Scientist: What surface does this minibinder cover on its target, a Knr4/Smi1-like domain-containing protein from Bacillota? Here are the sequences.

Target: MEFKDGSIIYPLPDDTLLSEKEGKWRINLPETYKEFIKKYNGGTPIKDSFKCNSHVYAIDRFLCILKVTGERDDEYYDIGVVRTQLDERIVFDENLVGTELLPIAVLFAGDFVCLDYRNNVEEPVVCVWNHEESSDLNPITYIVSNSFEEFLNMLTE

Starting binder: RLEKLQRMIDRFVAQGDADALVNVRSSIPNDEYEALTEAELRELAAMLKAARRRLRREVEERHRRRQ

Predicted structure:
Amino acid sequence: MEFKDGSIIYPLPDDTLLSEKEGKWRINLPETYKEFIKKYNGGTPIKDSFKCNSHVYAIDRFLCILKVTGERDDEYYDIGVVRTQLDERIVFDENLVGTELLPIAVLFAGDFVCLDYRNNVEEPVVCVWNHEESSDLNPITYIVSNSFEEFLNMLTE
Amino acid sequence: RLEKLQRMIDRFVAQGDADALVNVRSSIPNDEYEALTEAELRELAAMLKAARRRLRREVEERHRRRQ
């Protein structure tokens, strides 16, 4: 899989950091996603397009996983920071323990691709979270694929 | 009780710890959380909302300055 030069965000996460995030988020990240993020943290893919809900979307960038944010220009693409920015628009309950929608890529025009754990914390599906239709405690999503691996295989130029 | 939680939240904001703010509930022992009154739960929710909005503004401000 090819990425735009200089788009990958360093340092790359290691297994220790990913395990820490899984604990904090109370989910299991797919093995294909962990293999992906350890190589291509925050990358902008050359094959960036996919279809969902009769619409063609384009990926601006995969989000990154950083140990430390703040004081760096690319913190805006950290998954945790993005979750803070989206606030209550990406959760269904203000008292949520764990994670239902985990944003993993930002799309042009401001929507996000998410791992969707609502039906299975072990094996999430992939969806698009729609920023215009979503409101506090009422996320609006559209299914894309049954796994992250299937999602990557859908991407075209 | 709420003062302790406020100090914890203030540390998360000062450190820029977005993960901690998103999942503050996970940082509170169940017995301590279940002991909160309905009024205290509403105040905690308001505190978390304010903290997330503060971090959101700080991130936006840093982004603007870098442009």
């Amino acid at each position: 899989m090819e990425f735009k030069d200089g788009s990958i965000i360093y340092p790359l996460p290691d297994d220790t950091l990913l395990s820490e995030k899984e604990g904090k988020w109370r989910i299991n990240l797919p093995e294909t996603y962990k293999e992906f993020i350890k190589k291509y943290n925050g990358g902008t893919p050359i094959k960036d397009s996919f279809k969902c809900n009769s619409h063609v979307y384009a990926i601006d960038r995969f989000l990154c996983i950083l140990k430390v944010t703040g004081e760096r220009d690319d913190e805006y693409y950290d998954i945790g920071v993005v979750r803070t920015q989206l606030d209550e628009r990406i959760v269904f309950d203000e008292n949520l323990v764990g994670t239902e929608l985990l944003p993993i890529a930002v799309l042009f025009a401001g929507d996000f691709v998410c791992l969707d754990y609502r039906n299975n914390v072990e094996e999430p599906v992939v969806c698009v979270w729609n920023h215009e239709e979503s409101s506090d405690l009422n996320p609006i999503t559209y299914i894309v694929s049954n796994s992250f691996e299937e999602f990557l295989n859908m991407l075209t130029e | 009780r709420l003062e302790k939680l406020q100090r914890m939240i203030d540390r998360f904001v000062a450190q820029g710890d977005a993960d901690a703010l998103v999942n503050v509930r996970s940082s509170i022992p169940n017995d301590e959380y279940e002991a909160l009154t309905e009024a205290e739960l509403r105040e905690l929710a308001a505190m978390l909302k304010a903290a997330r909005r503060r971090l959101r503004r700080e991130v936006e401000e840093r982004h603007r300055r870098r442009q």

Colleague: It covers a largely helical surface, with target Trp25 and Val81 among many polar and charged residues. The binder approaches mainly through helix 2, the following loop and helix 4. All structures, and all verdicts on whether binding rises, falls or holds, are computed rather than measured.

Scientist: The starting binder is our incumbent, the best so far. What does Ala18→Thr/Val22→Gln do in its helix 2?

Colleague: Predicted affinity is about the same. Thr18 keeps alanine's contact with target Gly80 but loses Val81, while Gln22 rests against target Arg83 as valine does. These larger, polar side chains seem tolerated, but the incumbent stays.

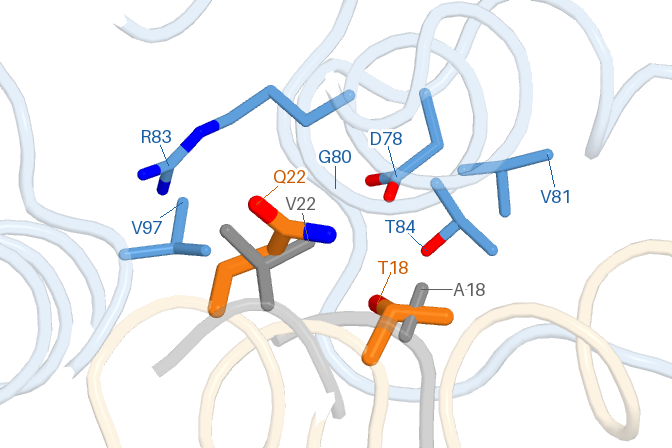
Ala18→Thr/Val22→Gln near target Gly80, Val81 and Arg83, with old side chains gray, new ones orange and target residues blue. Only one of the repeated predictions is pictured each time, with dashes for its possible hydrogen bonds; a bond that most other predictions lack is treated as absent in the text.

Scientist: And Gly16→Asp, in the loop before helix 2?

Colleague: It comes out roughly level in the prediction and is not kept. Both residues hydrogen-bond to target Thr69 through their backbone, which needs no particular side chain.

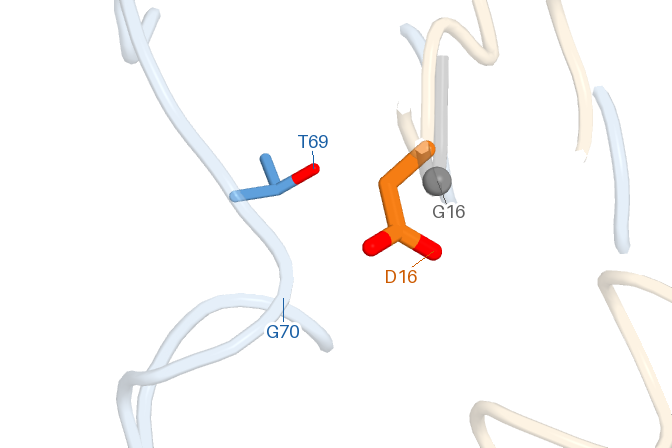
Gly16→Asp beside target Thr69 and Gly70.

Scientist: What about Asn23→Asp/Val59→Lys, in the loop after helix 2 and in helix 4?

Colleague: That mutant is a poorer predicted binder, with no reliable placement on the target. In the incumbent, Asn23 only grazes the surface, while Val59 nestles against target Tyr76, Val81 and Gln85. A charge may suit that partly hydrophobic patch badly, though either mutation could be responsible.

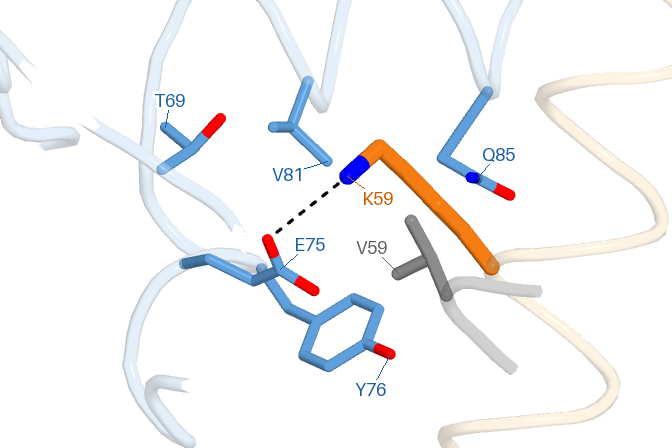
Val59→Lys near target Tyr76, Val81 and Gln85.

Scientist: How does Leu55→Phe fare, in helix 4?

Colleague: Predicted affinity is higher, making this the incumbent. Leucine touches target Thr84, whereas the broader ring also reaches Val81, probably burying more nonpolar surface. Binder Val22 gains contact with Thr84 too, although binder Arg53 loses its salt bridge to target Asp87.

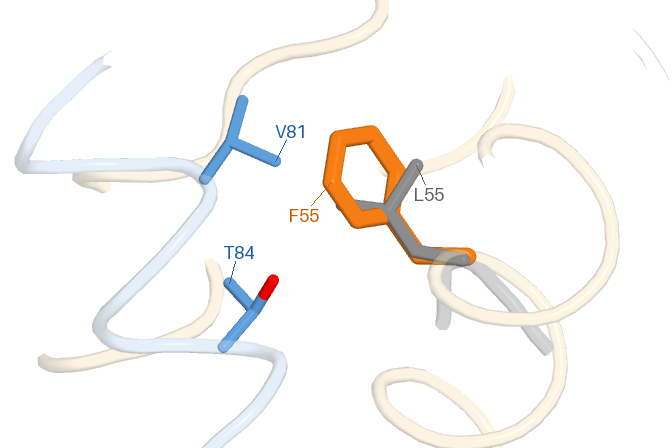
Leu55→Phe beside target Val81 and Thr84.

Scientist: And Ser26→Thr/Ala51→Gly, in the loop after helix 2 and in helix 4?

Colleague: The pair comes out ahead in the prediction, and both carry forward. Serine hydrogen-bonds to target Arg26, while threonine bonds to the backbone of target Lys24, perhaps anchoring the loop better. Position 51 makes no lasting contact either way, but the effects cannot be separated.

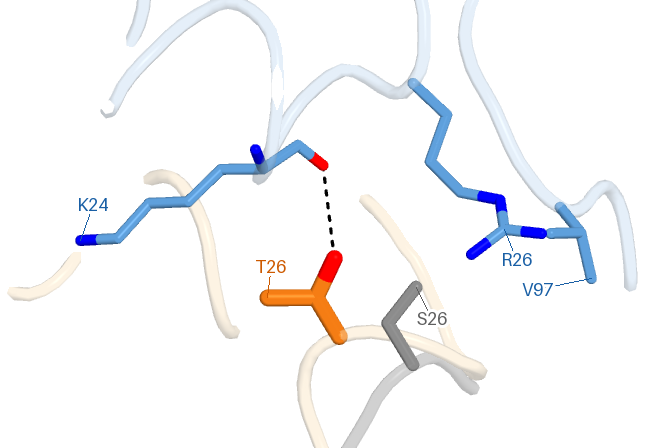
Ser26→Thr near target Lys24 and Arg26.

Scientist: What happens with Phe55→Leu/Glu60→Asp, both in helix 4?

Colleague: Predicted affinity is far lower. Asp60 hydrogen-bonds to target Gln85, which glutamate only brushes, but Leu55 gives up target Val81. Binder Ala18 also loses Val81, and binder Val22 loses target Thr84, suggesting that the ring supports a shared hydrophobic cluster.

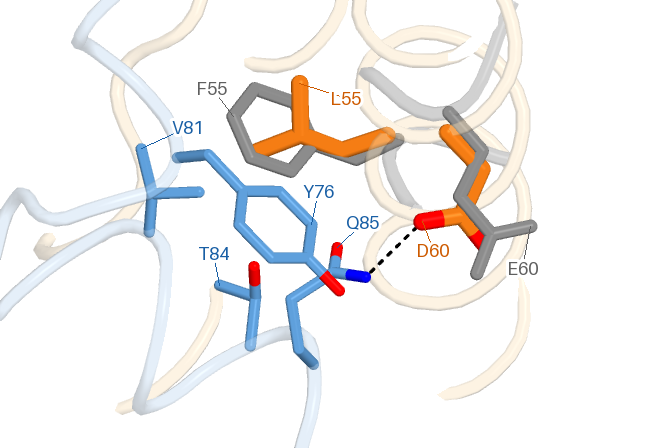
Phe55→Leu/Glu60→Asp near target Val81, Thr84 and Gln85.

Scientist: And Phe55→Pro?

Colleague: It falls far behind in the prediction, without a trustworthy bound structure. Proline removes the ring that covers target Val81 and Thr84 and, lacking a backbone amide hydrogen, probably distorts helix 4.

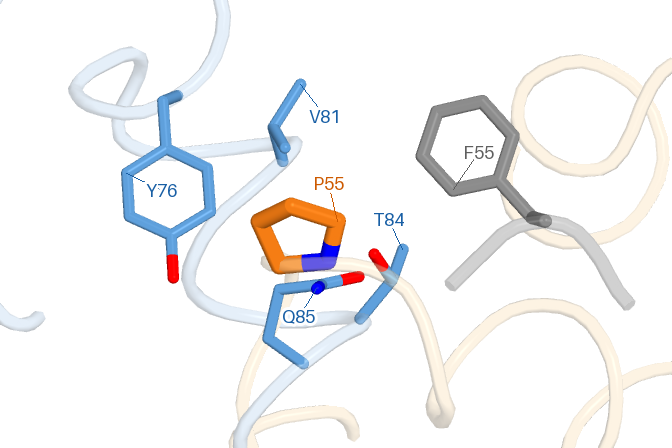
Phe55→Pro laid onto the incumbent's pose, near target Val81 and Thr84.

Scientist: What about Arg52→Asn/Phe55→Leu, along the same helix?

Colleague: This is a much poorer predicted binder, and its docking is uncertain. The incumbent's Arg52 forms salt bridges with target Asp87 and Glu88, which neutral asparagine cannot replace. The ring goes too, so arginine's share is unclear.

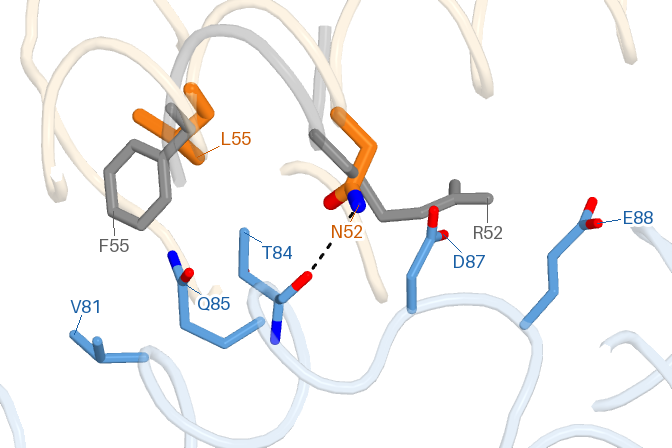
Arg52→Asn/Phe55→Leu near target Val81, Thr84, Asp87 and Glu88.

Scientist: And Phe55→Met/Arg62→Phe, also in helix 4?

Colleague: Predicted affinity is much lower. Flexible Met55 merely skims target Thr84 and misses Val81. Phe62 lies against target Glu71 and Arg72, forfeiting arginine's salt bridge to target Glu75 and hydrogen bond to the Gly70 backbone. Both losses plausibly matter.

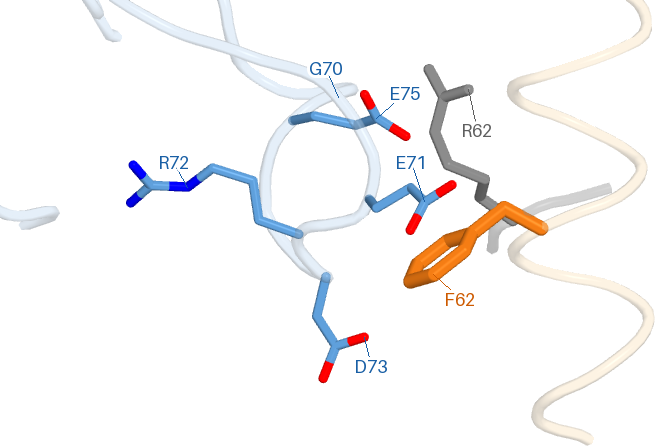
Arg62→Phe near target Gly70, Glu71, Arg72 and Glu75.

Scientist: What does Gly16→Asp do in the current incumbent?

Colleague: Here it comes out ahead in the prediction and is kept. Glycine's backbone hydrogen bond to target Thr69 gives way to faint contact with Thr69 and Gly70, which hardly explains the gain. Elsewhere, binder Thr26 picks up target Arg26, and binder Val59 picks up target Glu75. The mutation's effect apparently depends on its background.

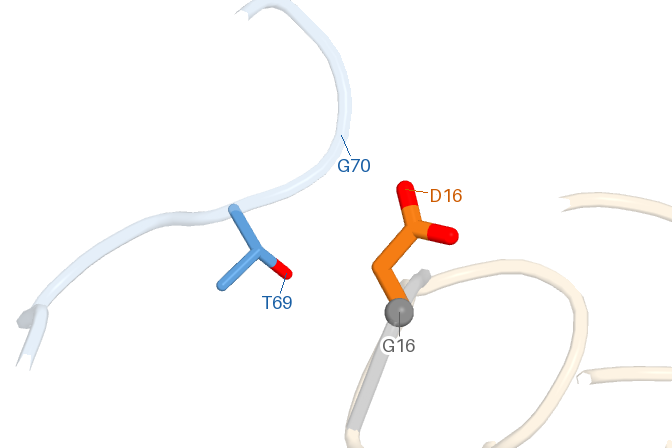
Gly16→Asp next to target Thr69 and Gly70.

Scientist: How about Met8→Gln/Gln15→Asn, in helix 1?

Colleague: The mutant is a poorer predicted binder. Neither position engages the target before or after, yet those new contacts of binder Thr26 and Val59 disappear. An indirect effect through the binder's fold is possible.

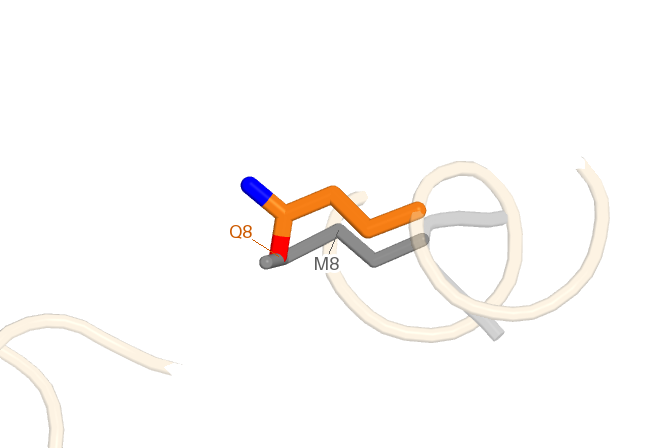
Met8→Gln, with no target residue close enough to be drawn.

Scientist: And Leu21→Ile/His63→Phe, in helices 2 and 4?

Colleague: Predicted affinity is lower. Position 21 trades a glancing contact with target Leu96 for one with Thr84, and either ring at 63 meets target Tyr76. Those small differences explain little, though binder Ala45 and Lys49 lose close contact with target Glu94 and Glu88, respectively.

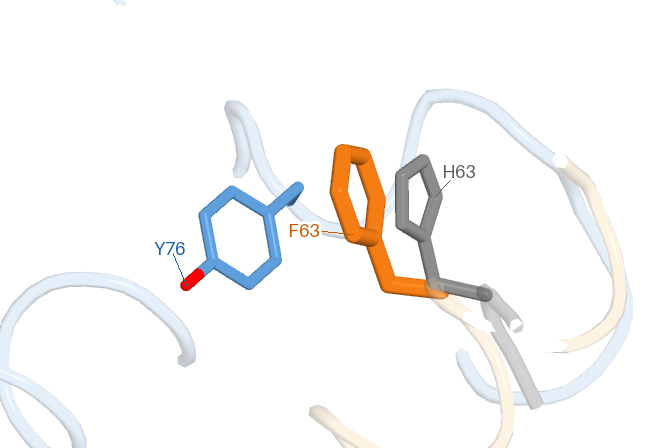
His63→Phe beside target Tyr76.

Scientist: What does Val22→Gly do in helix 2?

Colleague: It lands far behind in the prediction. Valine fits against target Arg83 and Thr84, while glycine reaches neither and may loosen the helix. Since the earlier Gln22 mutant holds level, having a side chain here seems more important than having valine specifically.

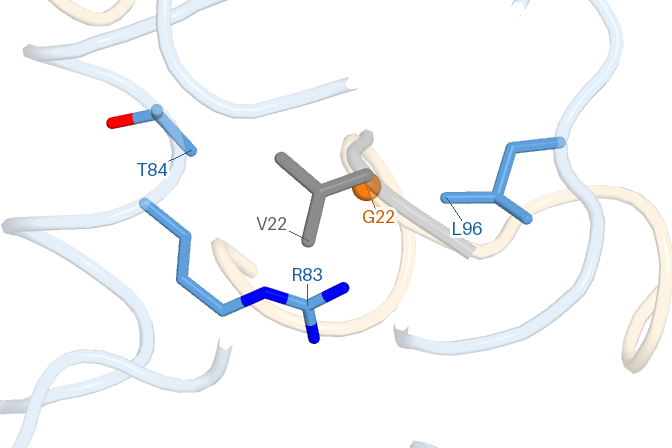
Val22→Gly near target Arg83 and Thr84.

Scientist: And Asn30→Arg, in helix 3?

Colleague: That makes a poorer predicted binder. Asparagine has no persistent target contact, but arginine brings a positive charge near target Arg26, so repulsion is the likely cost.

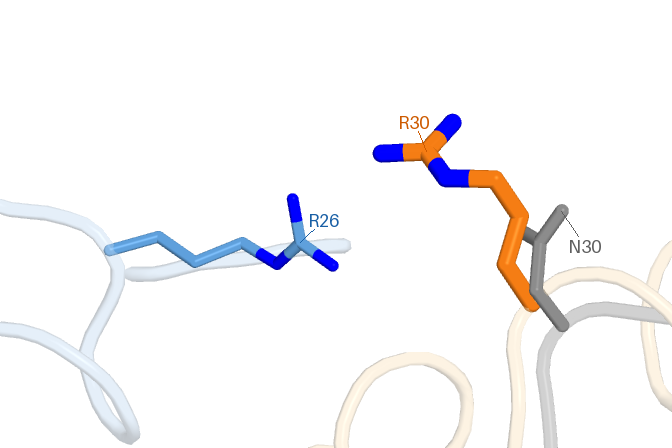
Asn30→Arg near target Arg26.

Scientist: What about Leu21→Met/Lys49→Pro, in helices 2 and 4?

Colleague: Predicted affinity is far lower, and no dependable complex emerges. In the incumbent, Leu21 just brushes target Leu96, whereas Lys49 forms salt bridges with target Glu88 and Asp136. Proline removes that charge and may kink the helix, making it the likelier culprit.

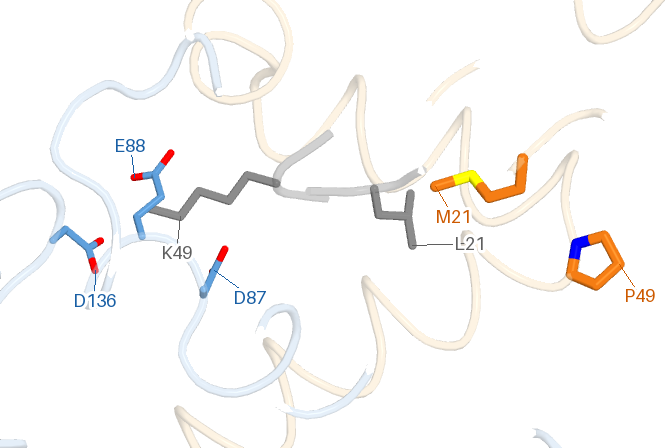
Leu21→Met/Lys49→Pro laid onto the incumbent's pose, with target Asp87, Glu88 and Asp136.

Scientist: And Val24→Pro/Glu58→Gln, in the loop after helix 2 and in helix 4?

Colleague: It is a better predicted binder and becomes the incumbent. Pro24 still leans on target Leu96, despite losing valine's backbone hydrogen bond to it. Position 58 has no stable target contact either way. Proline may stiffen the loop, or removing a negative charge may help near an acidic surface, but neither mutation is isolated.

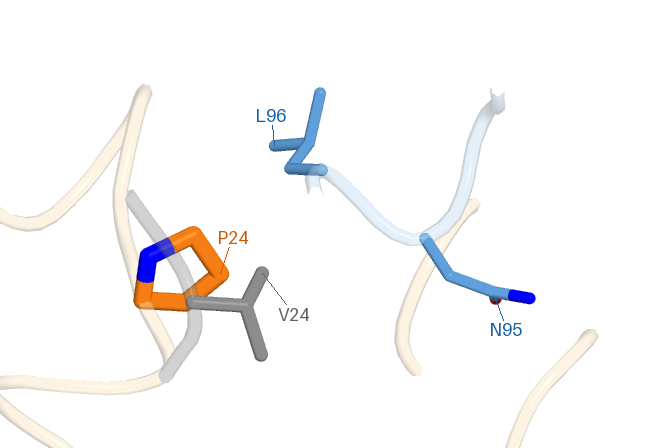
Val24→Pro beside target Asn95 and Leu96.

Scientist: How does Val59→Met/Arg66→Met fare, toward the end of helix 4?

Colleague: It comes out behind in the prediction. Met59 keeps target Glu75 and Tyr76 and adds Val81. However, Met66 abandons arginine's salt bridges to target Asp73 and Glu75 and its hydrogen bond to the Arg72 backbone, which probably outweighs the extra packing.

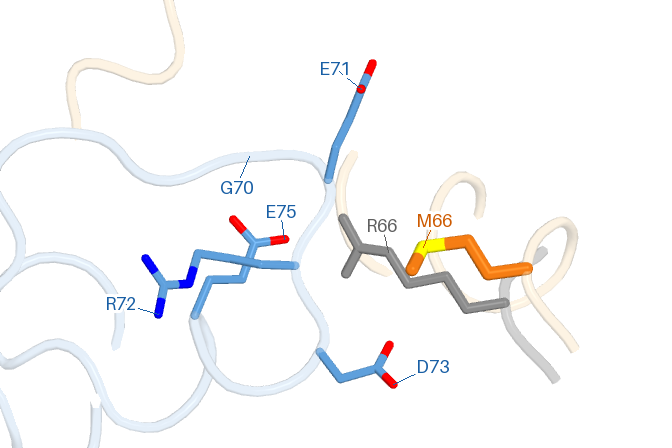
Arg66→Met near target Arg72, Asp73 and Glu75.

Scientist: And Leu48→Ile/Arg56→Leu, in the same helix?

Colleague: Predicted affinity is much lower. Position 48 makes no regular target contact with either residue. Leu56 still touches target Thr84 and Gln85, but lacks arginine's salt bridge to target Asp87 and hydrogen bond to the Thr84 backbone. Nonpolar contact alone seems insufficient, though Ile48 may contribute.

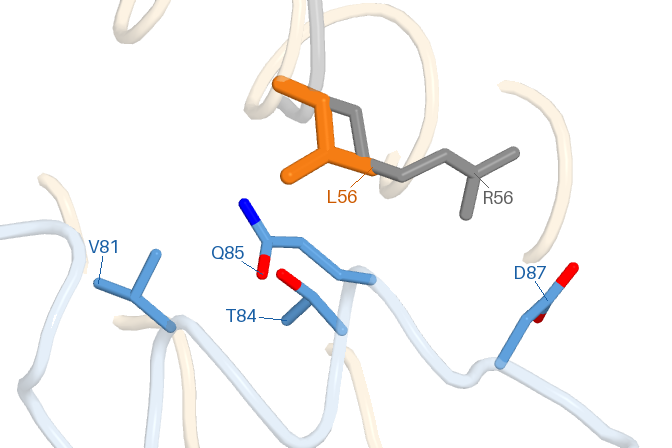
Arg56→Leu near target Thr84, Gln85 and Asp87.

Scientist: What about Ala45→Leu, earlier in helix 4?

Colleague: Predicted affinity is essentially unchanged, so the incumbent stays. Leucine extends alanine's contact with target Glu94 to Asn95, but binder Lys49 loses its salt bridge to target Asp136, perhaps cancelling the gain.

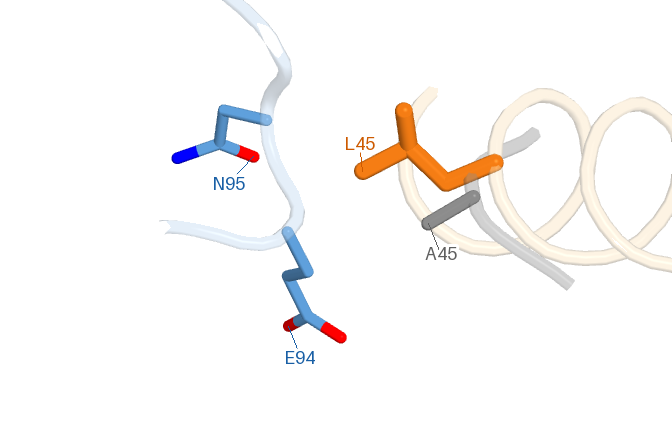
Ala45→Leu beside target Glu94 and Asn95.

Scientist: Which design is best overall?

Colleague: The one carrying Gly16→Asp/Val24→Pro/Ser26→Thr/Ala51→Gly/Leu55→Phe/Glu58→Gln. It is a far better predicted binder than the start, with a confidently modelled interface.

Final binder: RLEKLQRMIDRFVAQDDADALVNPRTSIPNDEYEALTEAELRELAAMLKAGRRRFRRQVEERHRRRQ

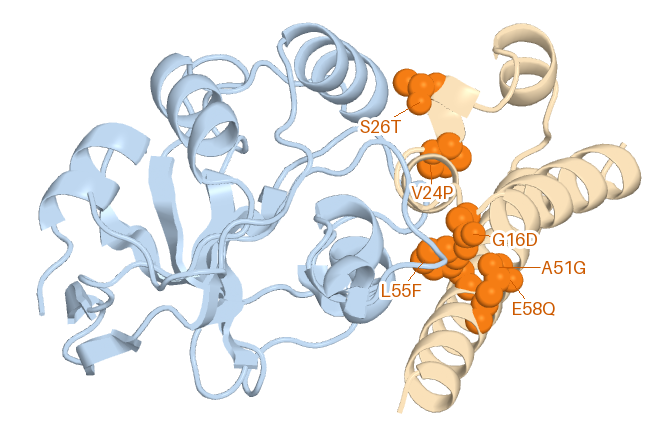
The whole final complex, with the target pale blue, the binder pale orange and side chains that differ from the start as orange spheres.

Scientist: So what does this target want from a binder?

Colleague: The predictions favor a hydrophobic center, with an aromatic ring at binder position 55 over target Val81 and Thr84, a side chain such as valine at 22 against target Arg83 and Thr84, and a nonpolar residue at 59 by target Tyr76.

Around it, they favor long, positive side chains on helix 4, although these are only altered in paired mutations. Binder Lys49, Arg52 and Arg56 serve target Asp87, Glu88 and Asp136, while binder Arg62 and Arg66 serve target Asp73 and Glu75. On the other flank, binder Asp19 pairs with target Lys21 and Trp25, and the favored loop sets Pro24 against target Leu96 and Thr26 against target Lys24.

The predictions argue against glycine at 22, replacing the ring at 55, proline within helix 4, stripping that helix's salt bridges, and adding positive charge near target Arg26.